# Nanobody substitutions against a MerR-type protein

The binder covers a mostly helical surface where nonpolar side chains lie among charged and polar ones. That surface belongs to an HTH MerR-type domain-containing protein, and the sequence shown may be just one domain of it.

Target: MYSISEIEKITGLPASTLRYYEQEGILPSVNRNARGRREYTEEVLEWLELVVALKDTGMSIEEIKAYTELILHGDETLNARKDFLSQHKMKVEKSVAQTQFHLEKIIRKIAIYDVLMYKKESSKVNLI

Starting nanobody: EVQLVESGGGLVQAGGSLRLSCVASGIDLRTSAIAWYRQPPGNERDWVATIIGEITVYADSVKGRFTVSRDNAKNTLYLQMNSLEPEDTATYYCWDTFNRIWGQGTLVTVSS

Predicted starting complex, target first:
Amino acid sequence: MYSISEIEKITGLPASTLRYYEQEGILPSVNRNARGRREYTEEVLEWLELVVALKDTGMSIEEIKAYTELILHGDETLNARKDFLSQHKMKVEKSVAQTQFHLEKIIRKIAIYDVLMYKKESSKVNLI
Amino acid sequence: EVQLVESGGGLVQAGGSLRLSCVASGIDLRTSAIAWYRQPPGNERDWVATIIGEITVYADSVKGRFTVSRDNAKNTLYLQMNSLEPEDTATYYCWDTFNRIWGQGTLVTVSS
């Protein structure tokens, strides 16, 4: 069993985010111990680590909720869960390609400034 | 308030096709996660398909035969059911994943 502060340390999620996930149904209702404090099981921690991984791959909250609902149906949704992640993977791959394209434009602009600064040192021309 | 209203159910012969509609109000289908479920007579509700954004996923039993689509102008979700089998006989429901709201259901009967 884990306290909320232990979960924060393990997952990197602030307590406010954990309460938000409980409200939105991303995290199942959290049990309370005999003293009324939130108590997290190993199963809930494993679930949270999955949620963090999905978030870190760029899933929206809406996508994460849809995916977690499939998991709750058990083994009958295994193929659907794979297909869901495969479709998400394709979206991420497209985004990476676009970011790479923009990075190349930035690199070229930096190189232009290197040339202009070399010319300024040689000819005292104003740069733009 | 969120409401989901299914329609388009009826009697159809095996091998036939049917298109169900789910008209939504109080939500925007472009950003919502909506699922189709079905409840065969005397059984529990089974998941059929889910759509959110551009992602669509299907239960193994219907994949390749059923297609979910969305008409944003009408705020309506469709379930196109092809190659129907008697085992597809059920009451079909829309489910709003985020608001946890069921529609009233529409009955589909597939005769042999």
């Amino acid at each position: 069993m884990y306290s909320i502060s232990e979960i924060e340390k393990i997952t990197g999620l602030p307590a406010s985010t954990l309460r938000y996930y409980e409200q939105e149904g991303i995290l199942p209702s959290v049990n309370r111990n005999a003293r009324g404090r939130r108590e997290y099981t190993e199963e809930v921690l494993e679930w949270l680590e999955l949620v963090v991984a999905l978030k870190d791959t760029g899933m929206s909250i809406e996508e994460i909720k849809a995916y977690t609902e499939l998991i709750l149906h058990g083994d009958e949704t295994l193929n659907a869960r794979k297909d869901f992640l495969s479709q998400h993977k394709m979206k991420v791959e497209k985004s990476v390609a676009q970011t790479q394209f923009h990075l190349e434009k930035i690199i070229r602009k930096i190189a232009i400034y290197d040339v202009l600064m070399y010319k300024k040192e040689s000819s005292k021309v104003n740069l733009i | 308030e969120v409401q989901l209203v299914e329609s388009g159910g009826g009697l159809v012969q095996a091998g036939g096709s049917l298109r169900l509609s789910c008209v939504a109000s109080g939500i925007d289908l472009r950003t919502s996660a909506i699922a189709w479920y079905r409840q065969p007579p005397g059984n529990e509700r089974d998941w059929v398909a889910t759509i959110i954004g551009e992602i669509t996923v299907y239960a193994d039993s219907v994949k390749g035969r059923f297609t979910v689509s969305r008409d944003n102008a009408k705020n309506t979700l469709y379930l196109q059911m092809n190659s129907l089998e008697p085992e597809d006989t059920a009451t079909y429901y829309c489910w709003d994943t985020f608001n946890r709201i069921w529609g009233q259901g529409t009955l589909v009967t597939v005769s042999s």

Numbering is sequential along each chain, with no antibody scheme. Structures and binding changes alike are computed by a model, not measured.

Initially, the binder's CDR2 loop rests on target Phe84 and its neighbours, while CDR3 meets Glu62, Lys65 and Glu69. Framework residues cover target Leu70 and His73 and reach Asn79 and Asp83. Each mutant is built from and compared with the reference, the best design so far.

## T56D and Y58D

How would you describe the predicted impact of T56D with Y58D? Strongly negative. In CDR2, Thr56 hydrogen-bonds through its backbone to target Gln87, and Tyr58 grazes target Ala80. With two aspartates, no reliable complex emerges. Added negative charge may suit this acidic surface poorly, but neither substitution can be singled out.

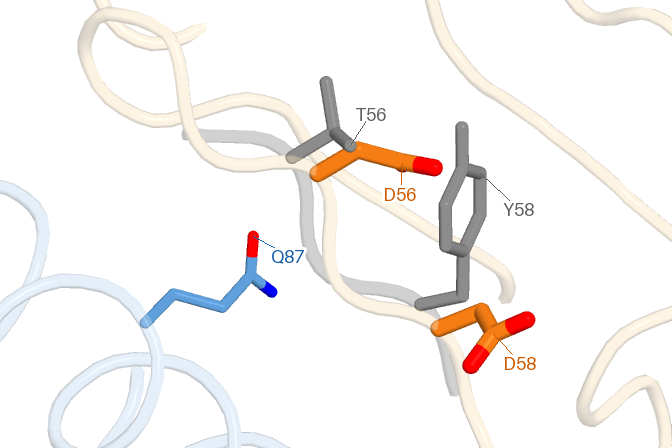
T56D and Y58D with target Gln87, old side chains in gray, new ones in orange and target residues in blue. Throughout, dashed lines are the polar contacts of just the one model drawn; the text goes by what most predictions agree on, which may be fewer bonds.

## A33D and I52N

Is the A33D, I52N mutant predicted to bind more strongly? No, far more weakly, and its placement is uncertain. CDR1's Ala33 brushes target Ala66, while CDR2's Ile52 lies against target Glu63, Ala66 and Phe84. Polar replacements plausibly spoil this nonpolar packing.

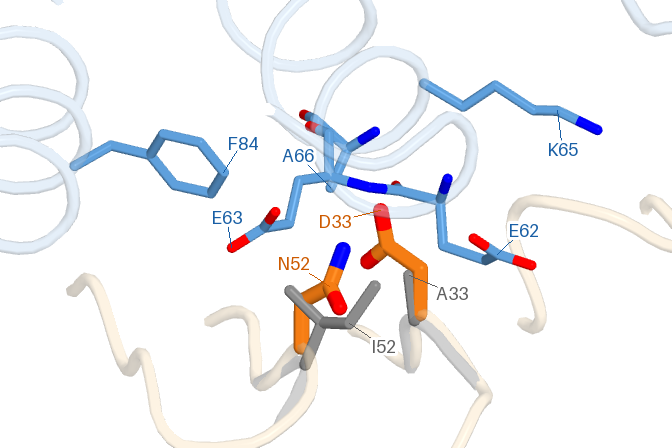
I52N and A33D, laid onto the reference pose, with target Glu62, Glu63, Lys65, Ala66 and Phe84.

## R30E and F98A

Is the target expected to be bound less tightly after R30E and F98A? No, more tightly, so both carry forward. CDR1 position 30 has no lasting contact before or after. In CDR3, Phe98 presses against target Glu62 and Lys65, which alanine only skims. A bulky ring may suit these charged neighbours poorly, though the charge reversal could also contribute.

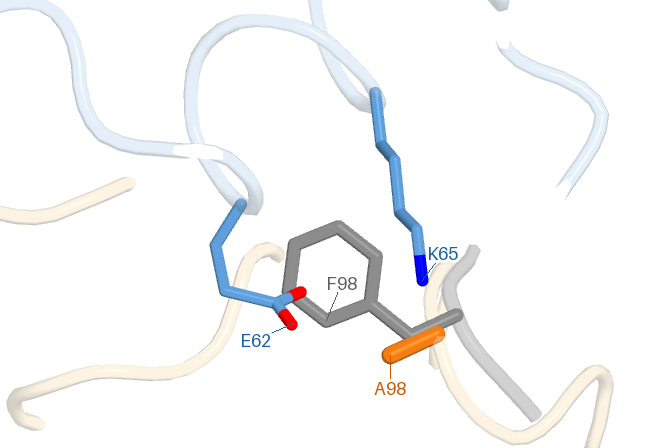
F98A with target Glu62 and Lys65.

## R100W

Would you call R100W affinity-enhancing, affinity-reducing or affinity-neutral? Affinity-reducing, by prediction. Neither arginine nor tryptophan at this CDR3 position touches the target consistently, so contacts do not explain the loss.

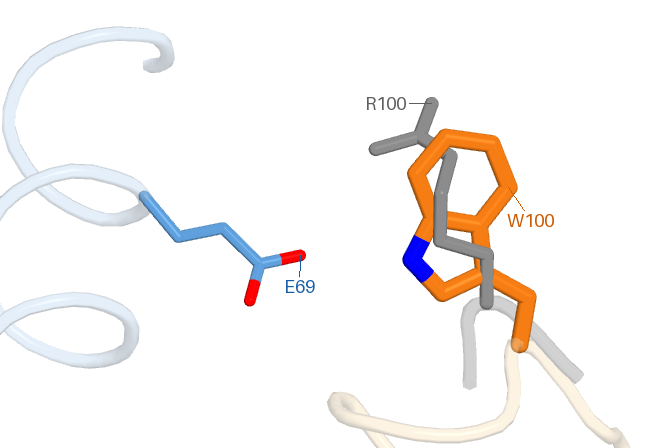
R100W with target Glu69.

## I52V

In what direction, if any, would I52V move predicted binding? Upward, making this mutant the reference. Ile52 currently contacts target Glu62, Glu63 and Phe84. Valine keeps all three and adds Ala66, suggesting that the shorter nonpolar side chain settles more snugly.

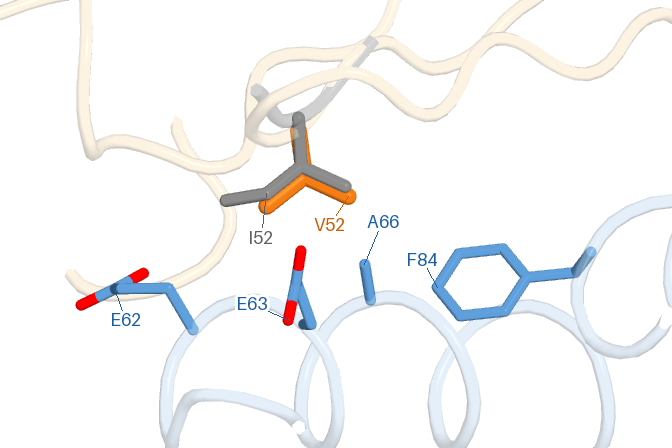
I52V with target Glu62, Glu63, Ala66 and Phe84.

## S32K, I55M, V57E and T97W

What impact would you expect from S32K, I55M, V57E and T97W together? A very negative one, in the model, which finds no convincing pose. In the reference, Ser32 grazes target Glu62, Ile55 meets Phe84 and Gln87, Val57 meets Ala80, Asp83 and Phe84, and Thr97 meets Lys65 and Glu69. Glutamate beside target Asp83 could be repelled, and tryptophan could crowd CDR3, but the effects are inseparable.

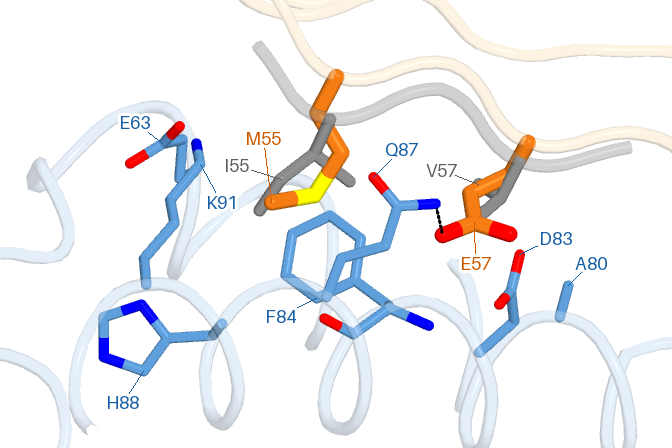
V57E and I55M with target Glu63, Ala80, Asp83, Phe84, Gln87, His88 and Lys91.

## I34M

Is the I34M mutant predicted to bind more strongly? No, it appears comparable, and the reference stays. This CDR1 position keeps its nonpolar character and makes no persistent target contact with either residue.

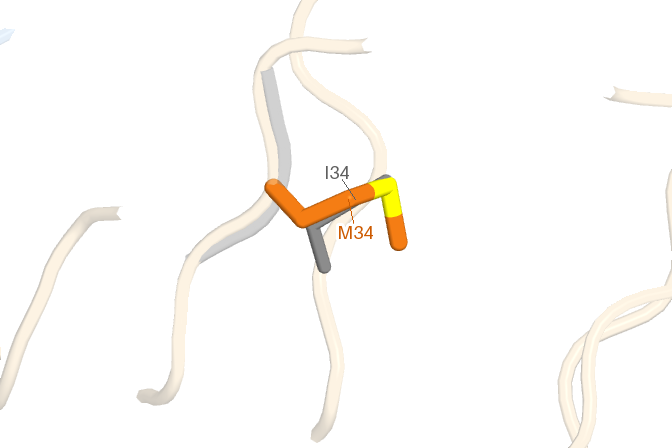
I34M, with no target residue close enough to draw.

## T50K, E54N, Y58S and A98G

Will the target be held less tightly after T50K, E54N, Y58S and A98G? Yes, much less, the model predicts, with no dependable pose. All four original residues touch the target lightly: Thr50 at Ala66 and Leu70, Glu54 at Gln87, Tyr58 at Ala80, and Ala98 at Glu62 and Lys65. Lysine might fit badly against nonpolar Ala66 and Leu70, but any of the four could matter.

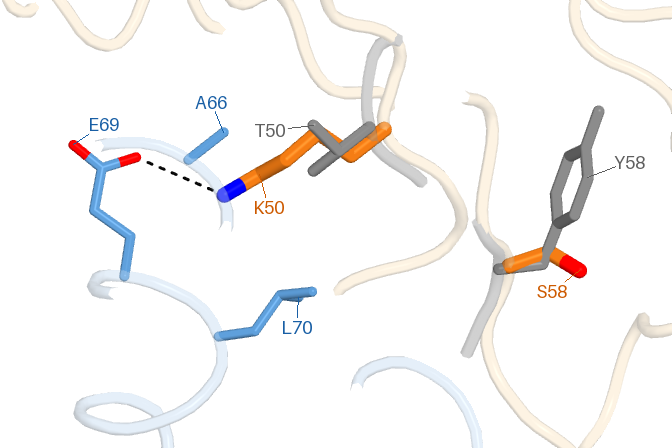
T50K and Y58S with target Ala66, Glu69 and Leu70.

## Y58E

Is Y58E likely to enhance affinity, reduce it or leave it alone? It sharply reduces predicted affinity and leaves the pose unresolved. Tyr58's faint contact with target Ala80 hardly explains this. Losing the tyrosine might also account for both earlier mutants that replace it.

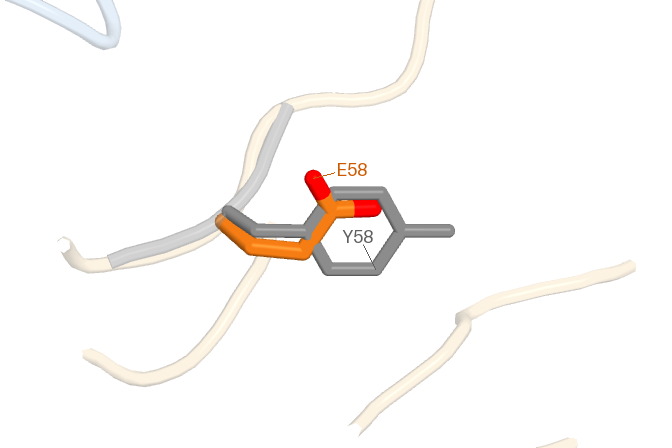
Y58E, with no target residue within drawing range.

## I55V

Which way, if any, would I55V move predicted binding? Steeply downward. Ile55 in CDR2 rests against target Phe84 and Gln87, and with valine no credible complex forms. Valine is just one carbon smaller, so this spot may need isoleucine's reach and shape.

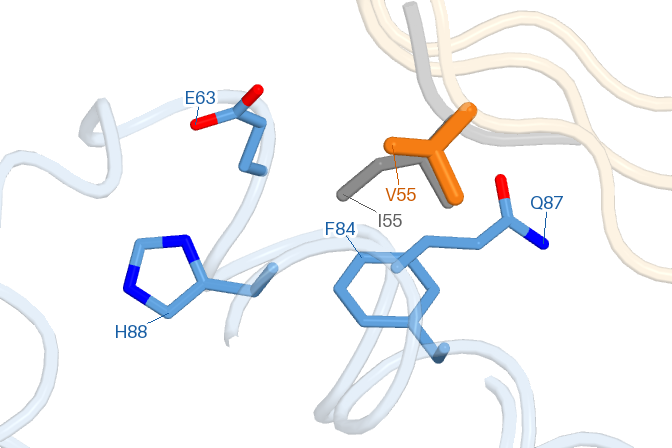
I55V, laid onto the reference pose, with target Glu63, Phe84, Gln87 and His88.

## Y58R

How would you describe the modelled impact of Y58R? Strongly negative. The light touch on target Ala80 gives way to an uncertain pose. Since both charges fare badly here, charge sign is an unlikely explanation. The tyrosine ring may instead support the binder's own structure around CDR2.

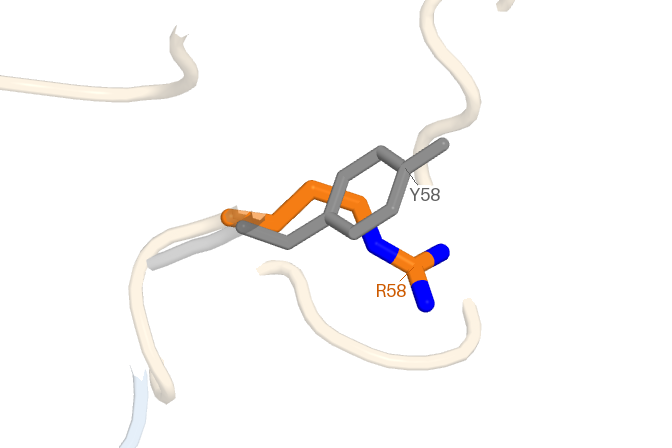
Y58R, with no target residue near enough to show.

## L29I, T56S, T97I and A98S

Is the mutant with L29I, T56S, T97I and A98S predicted to bind more strongly? Yes, and all four enter the reference. Ser98 hydrogen-bonds to target Glu62 and Lys65, which alanine only brushes. Ile97 keeps threonine's contacts with Lys65 and Glu69 and adds Ala66, while binder Trp95 regains its starting hydrogen bond to Glu69.

Ser56 preserves the backbone bond to target Gln87, and CDR1 position 29 still lacks steady contact. The CDR3 changes offer a plausible explanation, although none is tested alone.

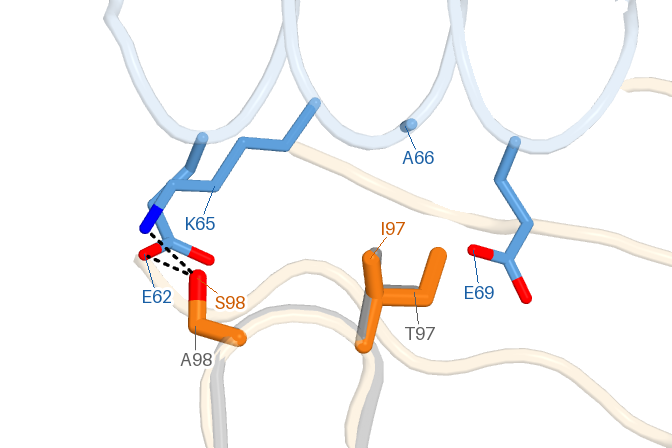
T97I and A98S with target Glu62, Lys65, Ala66 and Glu69.

## V52F

Will the target be bound less tightly after V52F? Yes, far less tightly, by prediction. Phenylalanine retains valine's contacts with target Glu62 and Glu63 but loses Ala66 and Phe84. Binder Ser98 loses its bond to Lys65 and binder Asp60 its packing on Asn79, while Ile55 picks up target His88. The ring seems too large, shifting the interface.

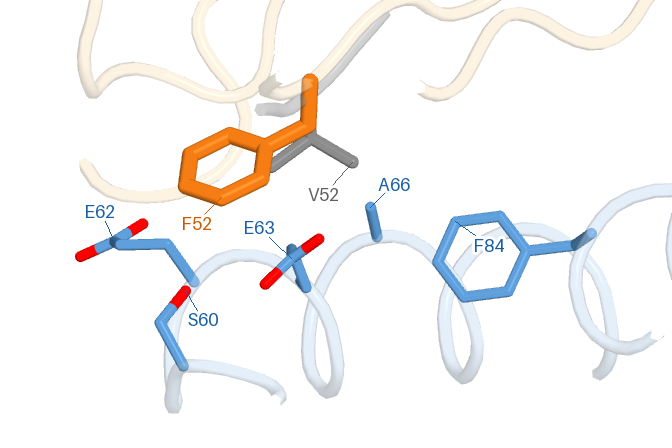
V52F with target Ser60, Glu62, Glu63, Ala66 and Phe84.

## V52H

Would you class V52H as affinity-enhancing, affinity-reducing or affinity-neutral? Severely affinity-reducing, in the model, with no trustworthy pose. Histidine is both larger and more polar than valine, probably a poor match for the space beside target Ala66 and Phe84.

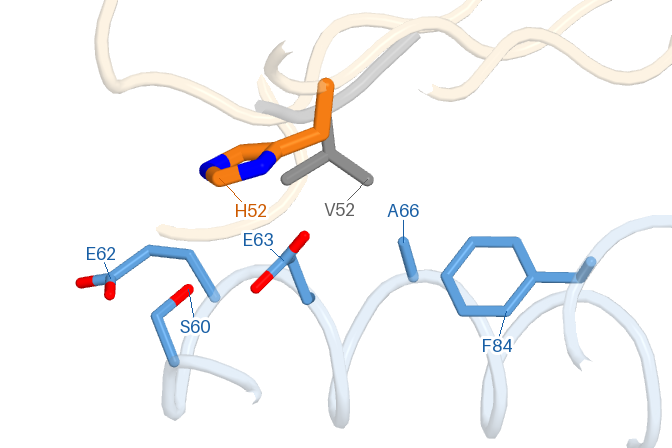
V52H with target Ser60, Glu62, Glu63, Ala66 and Phe84.

## S56I

In what direction, if any, would S56I move predicted binding? It stays about level, so serine remains. The hydrogen bond to target Gln87 survives, as it uses the backbone, which may explain the tolerance. Binder Trp47 loses contact with target His73 at no evident net cost.

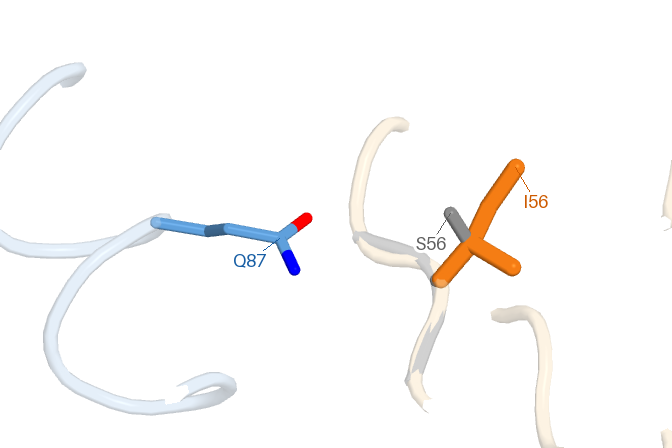
S56I with target Gln87.

## S32A

What is the predicted impact of S32A? Negligible, and the reference is unchanged. Serine and alanine at this CDR1 position both just graze target Glu62, so the hydroxyl seems to contribute little.

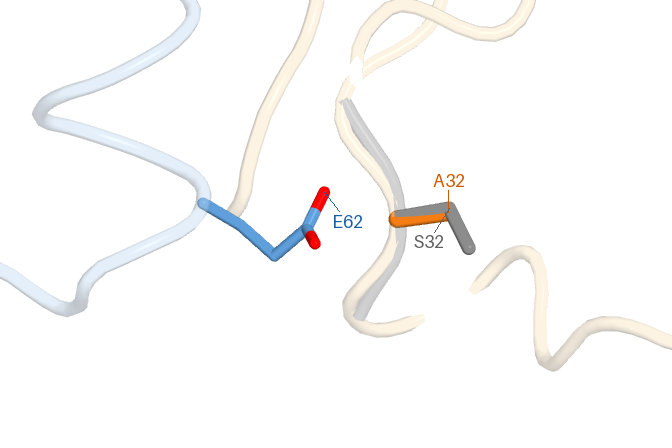
S32A with target Glu62.

## V52Y and I55L

Is the V52Y, I55L mutant predicted to bind more strongly? No, much more weakly. Tyr52 gains a hydrogen bond to target Ser60 and keeps Glu62 and Glu63, but loses Ala66 and Phe84. Leu55 contacts target Phe84 and Gln87 as isoleucine does. The resemblance to V52F points toward the ring, though leucine may contribute.

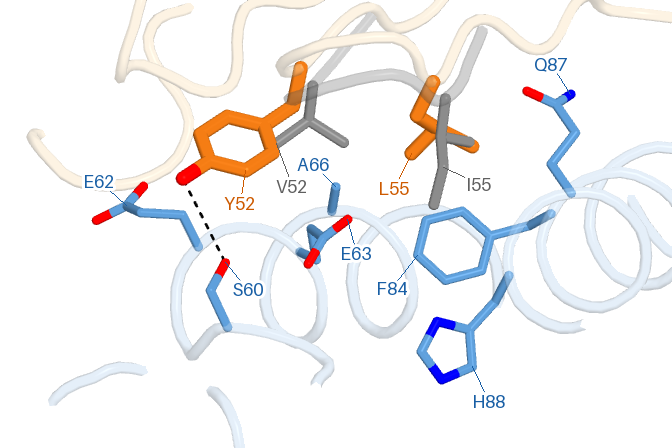
V52Y and I55L with target Ser60, Glu62, Glu63, Ala66, Phe84, Gln87 and His88.

## What this target wants

The best design carries L29I, R30E, I52V, T56S, T97I and F98S. Its predicted binding is far better than the start's, with moderate confidence in the modelled interface.

Final nanobody: EVQLVESGGGLVQAGGSLRLSCVASGIDIETSAIAWYRQPPGNERDWVATIVGEISVYADSVKGRFTVSRDNAKNTLYLQMNSLEPEDTATYYCWDISNRIWGQGTLVTVSS

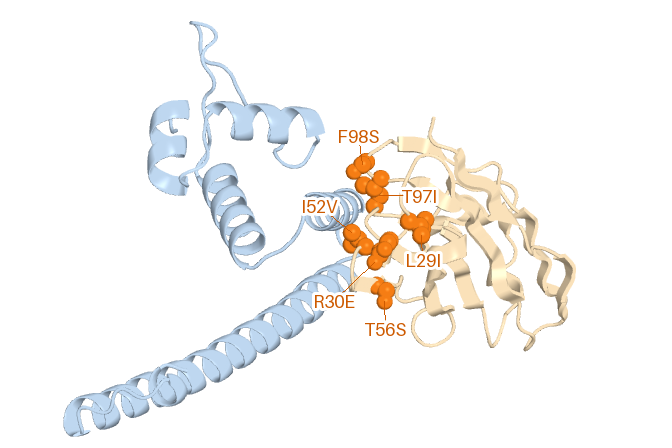
The final complex, with the target pale blue, the binder pale orange and side chains that differ from the start as orange spheres.

The predictions favor branched nonpolar side chains around target Phe84: compact valine at binder position 52, isoleucine at 55 and the original valine at 57. In CDR3 they favor Ile97 against target Ala66 and a small, polar Ser98 bonding to target Glu62 and Lys65, though these two arrive as part of a group.

Residues that are never varied complete the modelled interface. Binder Trp47 covers target Leu70, His73, Thr77 and Ala80. Binder Tyr37 and Trp95 hydrogen-bond to target Glu69, and Tyr37 also to His73. Binder Asp60 bonds to target Asn79, and binder Lys63 forms a salt bridge with target Asp83.

Binder positions 32, 34 and 56 tolerate the substitutions tested singly. The predictions argue against rings at 52, shortening Ile55, putting tryptophan at 100, and replacing Tyr58 with a charged residue, however slight its contact with the target looks.